Biochemist: The target is a DUF6950 domain-containing protein: MDDLSTFLKAAAGRPFSWAGDGADCLSWLGEWVAVRHGVNPAAQFRSRYATQIAAYRIIAEHGSREALIGAAVAPLGIRRTNAASRGDIALVDAPEGELGAIVTGDFTACIGPGGLRFRRVPILAAWRV

The starting design is a 63-residue minibinder: MSERLKNLLDDAQDASDFLEINGYAGLLPSKEEFREALKNAKSEEEAERVVSAYLDRLVEFFD

Predicted complex (target, then binder):
């Protein structure tokens, strides 16, 4: 069983928090990056409740979630890829909006209001983890 | 094995494991029927269709 399957099993059964209006999925992506790189790039943005409101402001300061993720992971040497593969992080265009996701194969694993889901949705941007 | 078939198999395994951990084991499509259909596939393209159909049934639980 590979590291991603182990990570996804650990995520199974975790309750989706009400604060998951985008901030929770980005934080979850940071946890996955930390598994492979030893450092959680989202940790610099965490605080208690103010982080969720501040997350929207931080996104606005970078112009997009794509720009924010790119800036956050760049110090780790993580670069954009046009050929997403298993284990890469991505932004996807889901029915509930732009979500962070992990590429699992032809599908992505993403956290939305209903919790963790395996979905075939368009990838807007991907980074090689 | 093609990269597409490998991806579909990885997805099916991960989705199935998630659903079993969350208490859906008795509601899932038959693994025995799936494995038999996969063993009987006569081409890689047929194998991809078998795995894709199984995975489509699994992901209905995620809506």
């Amino acid at each position: 069983m590979d590291d991603l399957s182990t990570f996804l099993k650990a995520a199974a059964g975790r309750p989706f928090s009400w604060a998951g209006d985008g901030a929770d999925c980005l934080s979850w992506l940071g946890e996955w990056v930390a598994v492979r790189h030893g450092v959680n790039p989202a940790a610099q943005f965490r605080s208690r409740y103010a982080t969720q409101i501040a997350a929207y402001r931080i996104i606005a300061e970078h112009g997009s979630r794509e720009a924010l993720i790119g800036a956050a992971v760049a110090p780790l040497g993580i670069r954009r890829t046009n050929a997403a593969s298993r284990g890469d992080i991505a932004l996807v265009d889901a029915p509930e909006g732009e979500l962070g996701a992990i590429v699992t194969g032809d599908f992505t694993a993403c956290i939305g209001p209903g919790g963790l889901r395996f979905r075939r949705v368009p990838i807007l941007a991907a980074w090689r983890v | 094995m093609s990269e597409r078939l490998k991806n579909l198999l990885d997805d099916a395994q991960d989705a199935s494991d998630f659903l079993e951990i969350n208490g859906y084991a008795g509601l899932l499509p038959s693994k025995e029927e799936f494995r038999e259909a996969l063993k009987n596939a006569k081409s890689e393209e047929e194998a991809e269709r078998v795995v894709s159909a199984y995975l489509d049934r699994l992901v209905e639980f995620f809506d």

Where do they meet?

Structural biologist: Binder helix 1 lies across the target's T104–F107 loop, R86, strand residues L116 and F118, and a helix bearing S5, L8, K9 and A12. Binder helix 3 touches target F107, R117 and F118. All structures and binding outcomes here are computed, not measured.

Biochemist: Call the best design so far the template. Binder S16, in helix 1, has no stable target contact. How well is S16F expected to bind?

Structural biologist: Probably less well, so the template stays. No reliable pose emerges, and the contacts don't explain why.

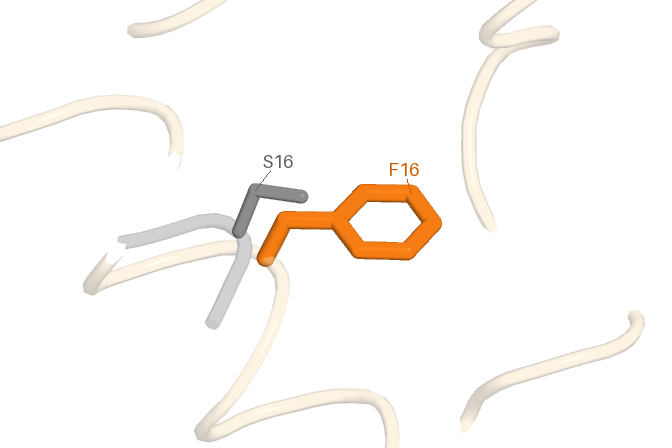
S16F, with the old side chain gray and the new orange; target residues, otherwise blue, are too distant to appear. In every panel, a dashed line is a polar contact in that particular model; only those that persist from model to model count as bonds in the text.

Biochemist: Binder A15, in helix 1, rests against target F118. Does A15M tend to improve or spoil binding?

Structural biologist: It improves predicted binding greatly and joins the template. M15 reaches both target F107 and F118, so the longer, flexible side chain probably fills hydrophobic space that alanine leaves empty. Binder N22 also gains a hydrogen bond to the target's A12 backbone, while binder L8 loses touch with target D106.

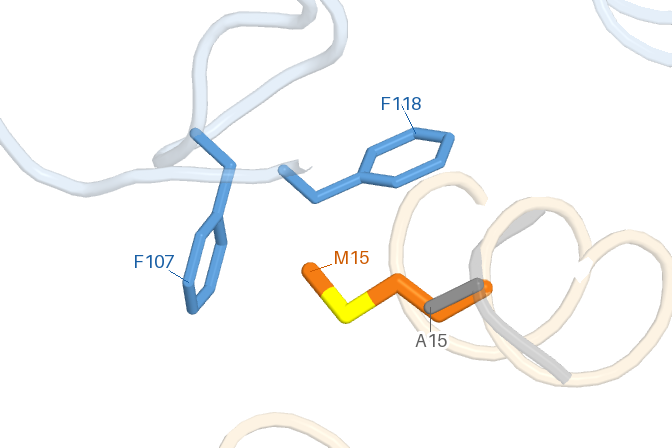
A15M with target F107 and F118.

Biochemist: Binder D56, in helix 3, only grazes target R120. Is D56E predicted to be an improvement?

Structural biologist: No, roughly equal, so D56 stays. E56 has no persistent target contact, which suggests that extra length offers little at this edge.

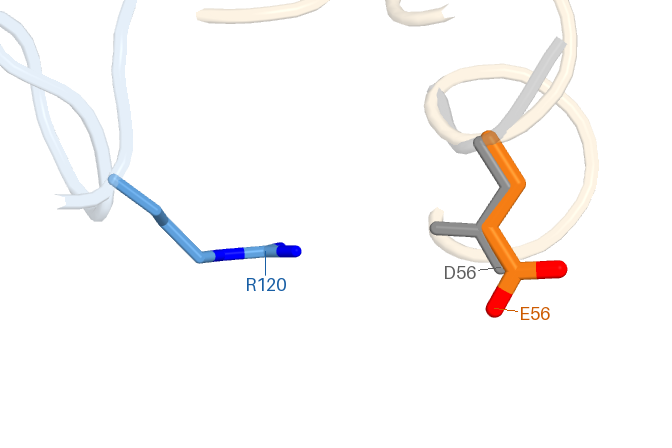
D56E with target R120.

Biochemist: In helix 1, binder R4 forms a salt bridge with target D106, and binder D17 touches target K9. Changing both along with D56 gives R4M/D17G/D56I. Tighter or looser?

Structural biologist: Far looser in the prediction, with no dependable pose, and it is dropped. Losing the bridge or putting glycine in a helix could hurt, but this variant cannot separate the causes.

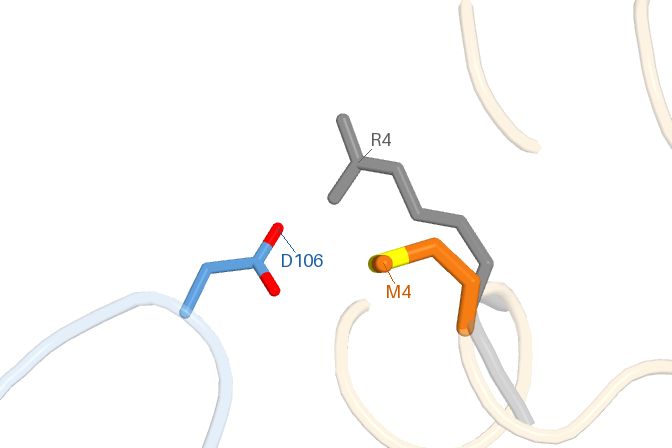
R4M with target D106, the variant laid onto the template's pose.

Biochemist: Binder D11, in helix 1, lies against target G105 and F107, hydrogen-bonding to that loop's T104 and the backbone of D106 and F107. How does D11E fare?

Structural biologist: Probably better, and it is carried forward. E11 keeps those contacts and recovers two features of the starting design: packing on target T104 and a bond to the target's G105 backbone. Its longer reach may seat the carboxylate better. Nearby, binder L8 regains target D106, and binder N7 shifts from target G105 to R86. Binder D10 loses a salt bridge with target R86 and approaches the like-charged target D2.

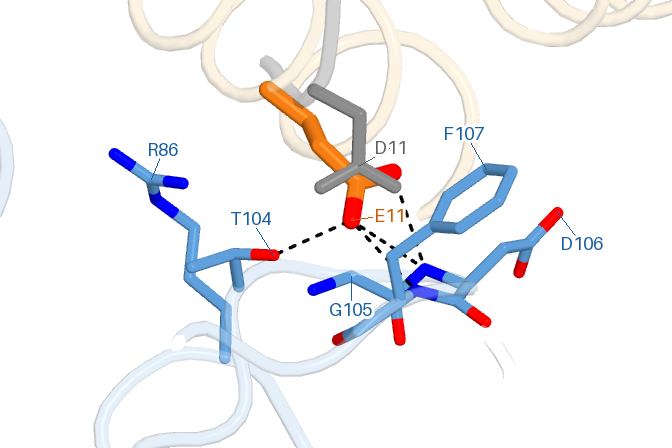
D11E with target R86 and T104–F107.

Biochemist: Binder V59, in helix 3, sits against target F107. Does V59T help or harm?

Structural biologist: It tends to harm predicted binding, so valine stays. T59 still touches the ring, but its hydroxyl probably suits that nonpolar surface less than a methyl does.

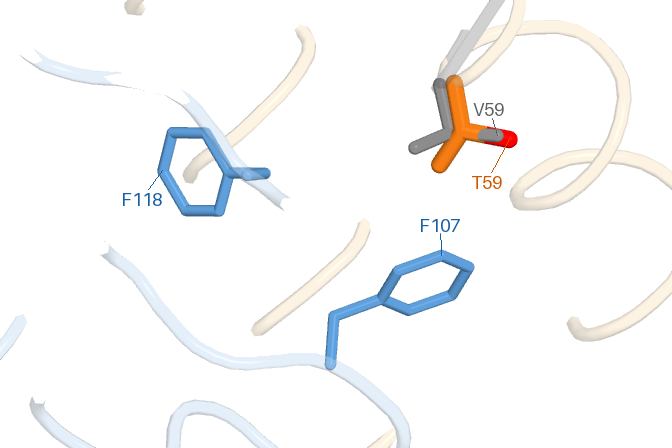
V59T with target F107 and F118.

Biochemist: Take binder R4 alone, with its bridge to target D106. Does R4M improve on the template?

Structural biologist: No, it is predicted to be a large step backward. M4 makes no lasting contact, and binder E11 now lies near the like charge of target D106. Arginine probably both anchors the helix and offsets that gathering of negative charge, so it stays.

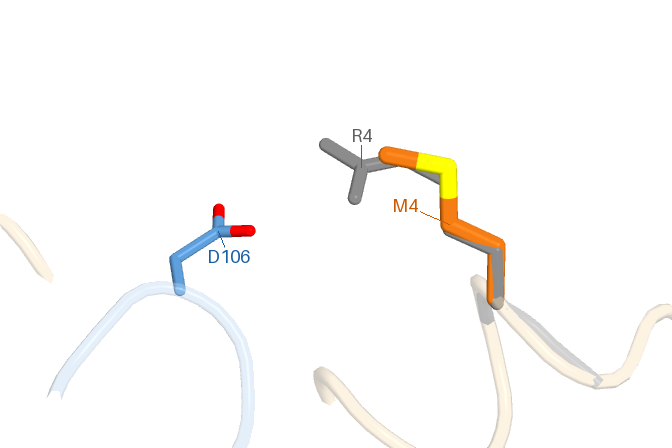
R4M with target D106.

Biochemist: R4L/E11K/F62V alters that arginine, the loop-binding glutamate and binder F62. The latter, in helix 3, contacts target R117 and F118, and its backbone hydrogen-bonds to R117. Tighter or looser?

Structural biologist: Much looser, as modelled, and not kept. The binder adopts another pose, with K11 bridging to target D106 and neither L4 nor V62 steadily engaged. A new salt bridge apparently cannot replace the original set of contacts, though no single substitution can be blamed.

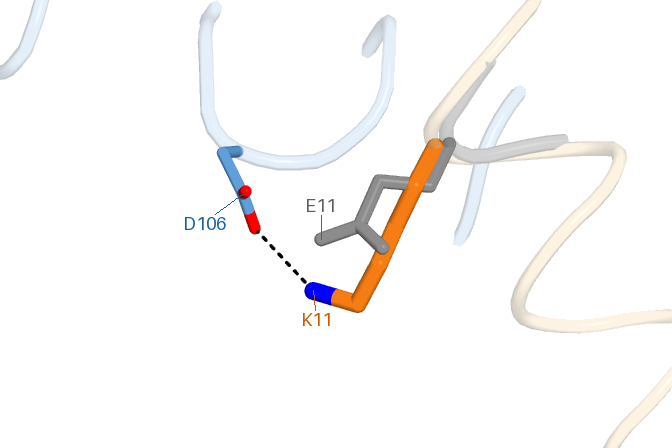
E11K with target D106, the template laid onto the variant's pose.

Biochemist: In helix 1, binder D14 hydrogen-bonds to target S5, bridges to target R86 and touches target L8 and F118. Binder F18 covers target A12, L116 and F118, while binder S52, in helix 3, brushes target D106. How well does D14T/F18W/S52R bind?

Structural biologist: Far less well, by prediction, so the template stands. T14 loses target S5 and R86, and W18 loses target F118. R52 pairs with target D106, but binder R4 and L8 both let go of it. Any of these losses could contribute.

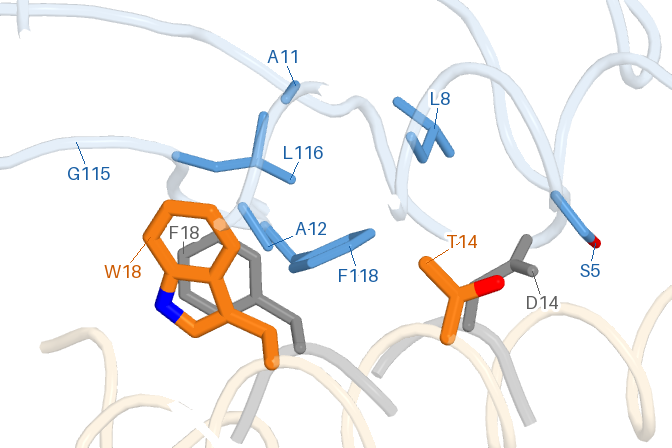
D14T/F18W with target residues including S5, L8, A12, L116 and F118.

Biochemist: Back to binder F62, against target R117 and F118. Does F62Y improve or spoil things?

Structural biologist: It spoils computed binding badly, and phenylalanine stays. Y62 keeps the same contacts, yet binder M15 loses target F107 and binder I21 loses target K9. Accommodating the hydroxyl may shift the binder, but the local contacts don't explain so large a drop.

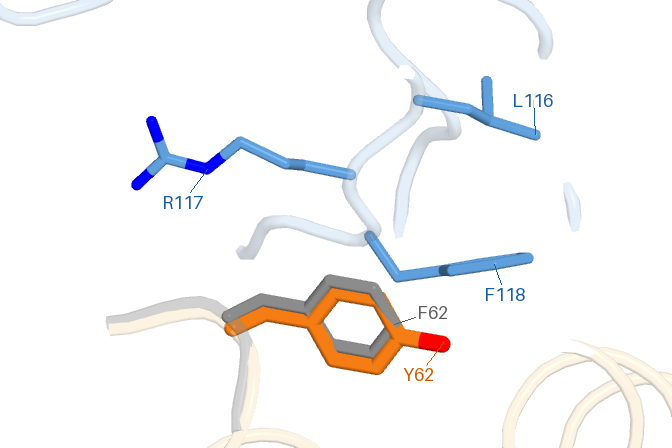
F62Y with target L116, R117 and F118.

Biochemist: Binder E11 hydrogen-bonds to target T104 and the loop backbone that follows. Is E11N an improvement?

Structural biologist: No, a large predicted setback, so E11 remains. N11 keeps target T104 and F107 but loses the backbone bonds, and binder N7, L8 and D14 lose some packing. A short, neutral amide probably cannot engage backbone NH groups as either acid does.

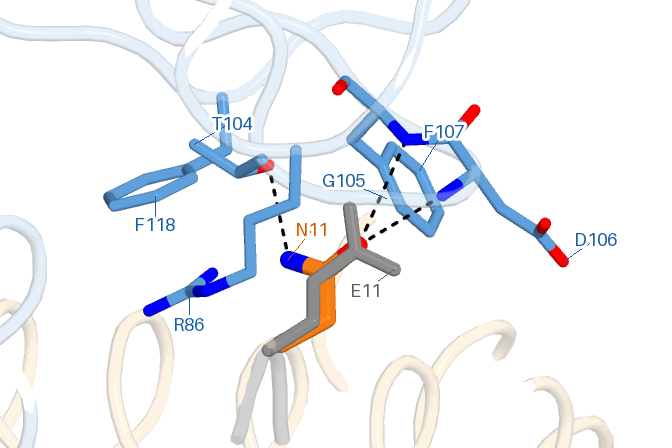
E11N with target R86, T104–F107 and F118.

Biochemist: R4E reverses the charge of the binder residue paired with target D106. Tighter or looser?

Structural biologist: Predicted to be far looser, and discarded. The binder finds no convincing placement. Repulsion probably replaces attraction, consistent with the cost of neutral methionine here.

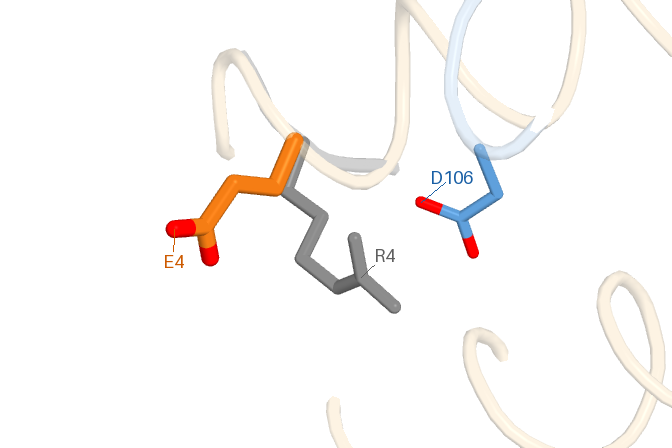
R4E with target D106, the variant laid onto the template's pose.

Biochemist: Binder N7 and D10, in helix 1, touch target R86, with D10 also near target D2. Binder L55, in helix 3, meets target F107. How does N7D/D10N/L55A do?

Structural biologist: Probably better, and it becomes the template. D7 and N10 still touch target R86, A55 still meets target F107, and N10 hydrogen-bonds to target D2. Trading repulsion for a hydrogen bond is a plausible reason, but none of the three substitutions is isolated.

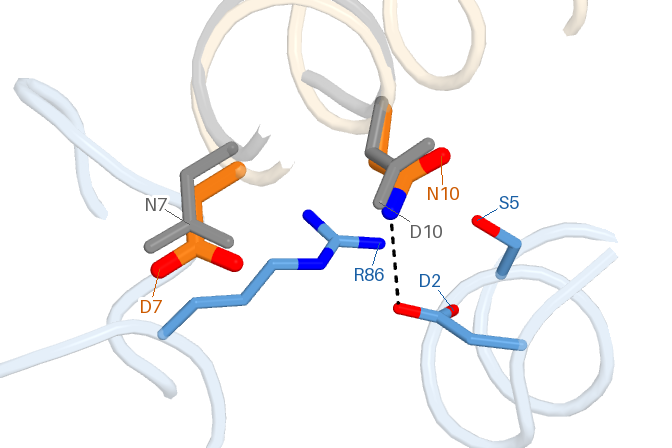
N7D/D10N with target D2, S5 and R86.

Biochemist: Binder F18 lies on target A12, L116 and F118. Does F18L help or hurt?

Structural biologist: It seems to do neither in the prediction, so F18 stays. L18 keeps those partners and adds target L8 and K9. Elsewhere, gains such as binder D17 bridging to target K9 may balance losses such as binder N10's bond to target D2. An aliphatic side chain appears adequate here.

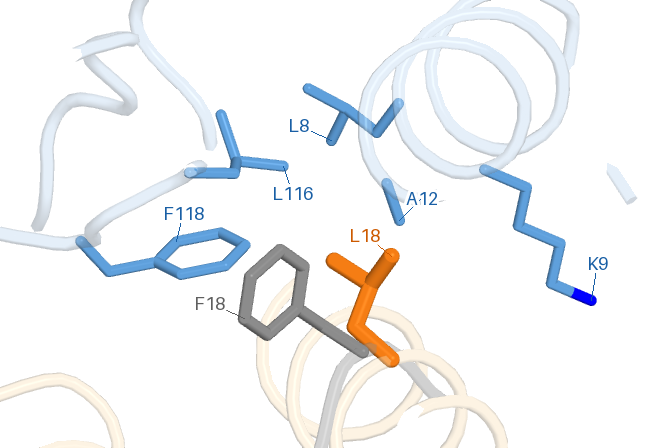
F18L with target L8, K9, A12, L116 and F118.

Biochemist: N10D/F18H/F61M changes that same phenylalanine, binder N10 beside target D2 and R86, and binder F61, which skims target R117 from helix 3. Tighter or looser?

Structural biologist: Expected to be much looser, with no trustworthy pose, so it is set aside. D10 may restore the repulsion, and histidine may be too polar for its patch, but their shares are unknown.

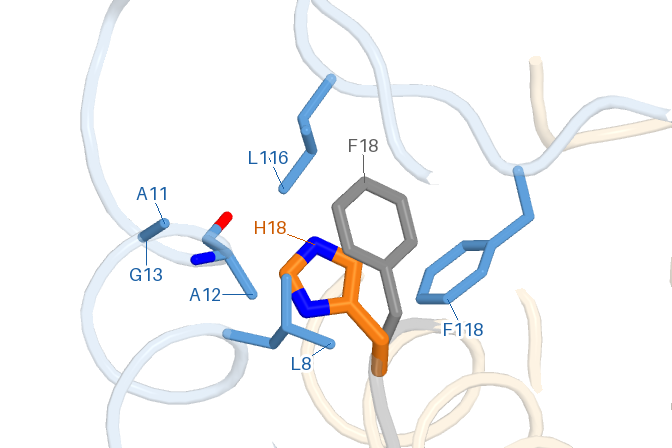
F18H with target residues including L8, A12, L116 and F118, the variant laid onto the template's pose.

Biochemist: Binder L8, in helix 1, leans on target D106. How well does L8V bind?

Structural biologist: Far less well, as predicted, so leucine stays. V8 hardly reaches target D106, and binder E11 again sits close to that acid. Valine's shorter reach and weaker preference for helices may both disturb the fit.

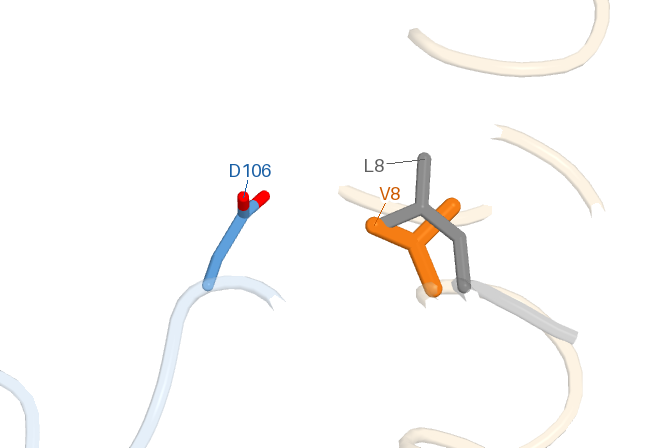
L8V with target D106.

Biochemist: Which design comes out best?

Structural biologist: N7D/D10N/D11E/A15M/L55A, predicted to bind far better than the start: MSERLKDLLNEAQDMSDFLEINGYAGLLPSKEEFREALKNAKSEEEAERVVSAYADRLVEFFD

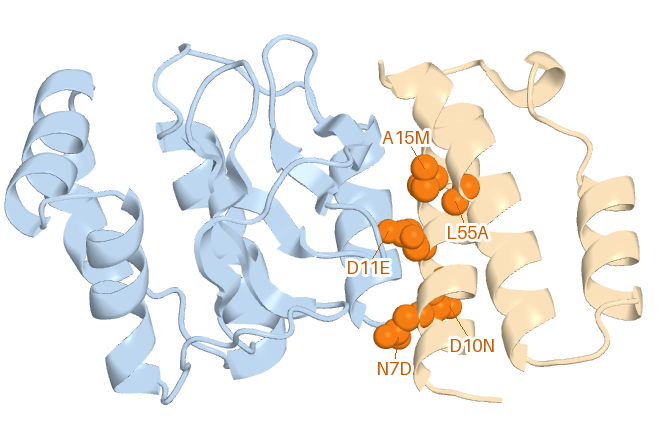
The final complex, with the target pale blue, the binder pale orange and side chains that differ from the start as orange spheres.

Biochemist: So what does this target want from a binder?

Structural biologist: At the target's T104–F107 loop, the predictions favor glutamate at binder position 11 for backbone hydrogen bonds, with arginine at 4 and leucine at 8 against target D106. Over target F107, L116 and F118, they favor nonpolar binder residues: methionine at 15, phenylalanine or leucine at 18, valine at 59 and phenylalanine at 62. Binder D7, N10 and A55 are favored as a group. Binder D14 links target S5 and R86, though it is never changed alone.

The predictions argue against removing the binder's charges at 4 or 11, shortening 8 to valine, introducing hydroxyls at 59 or 62, and placing phenylalanine at 16.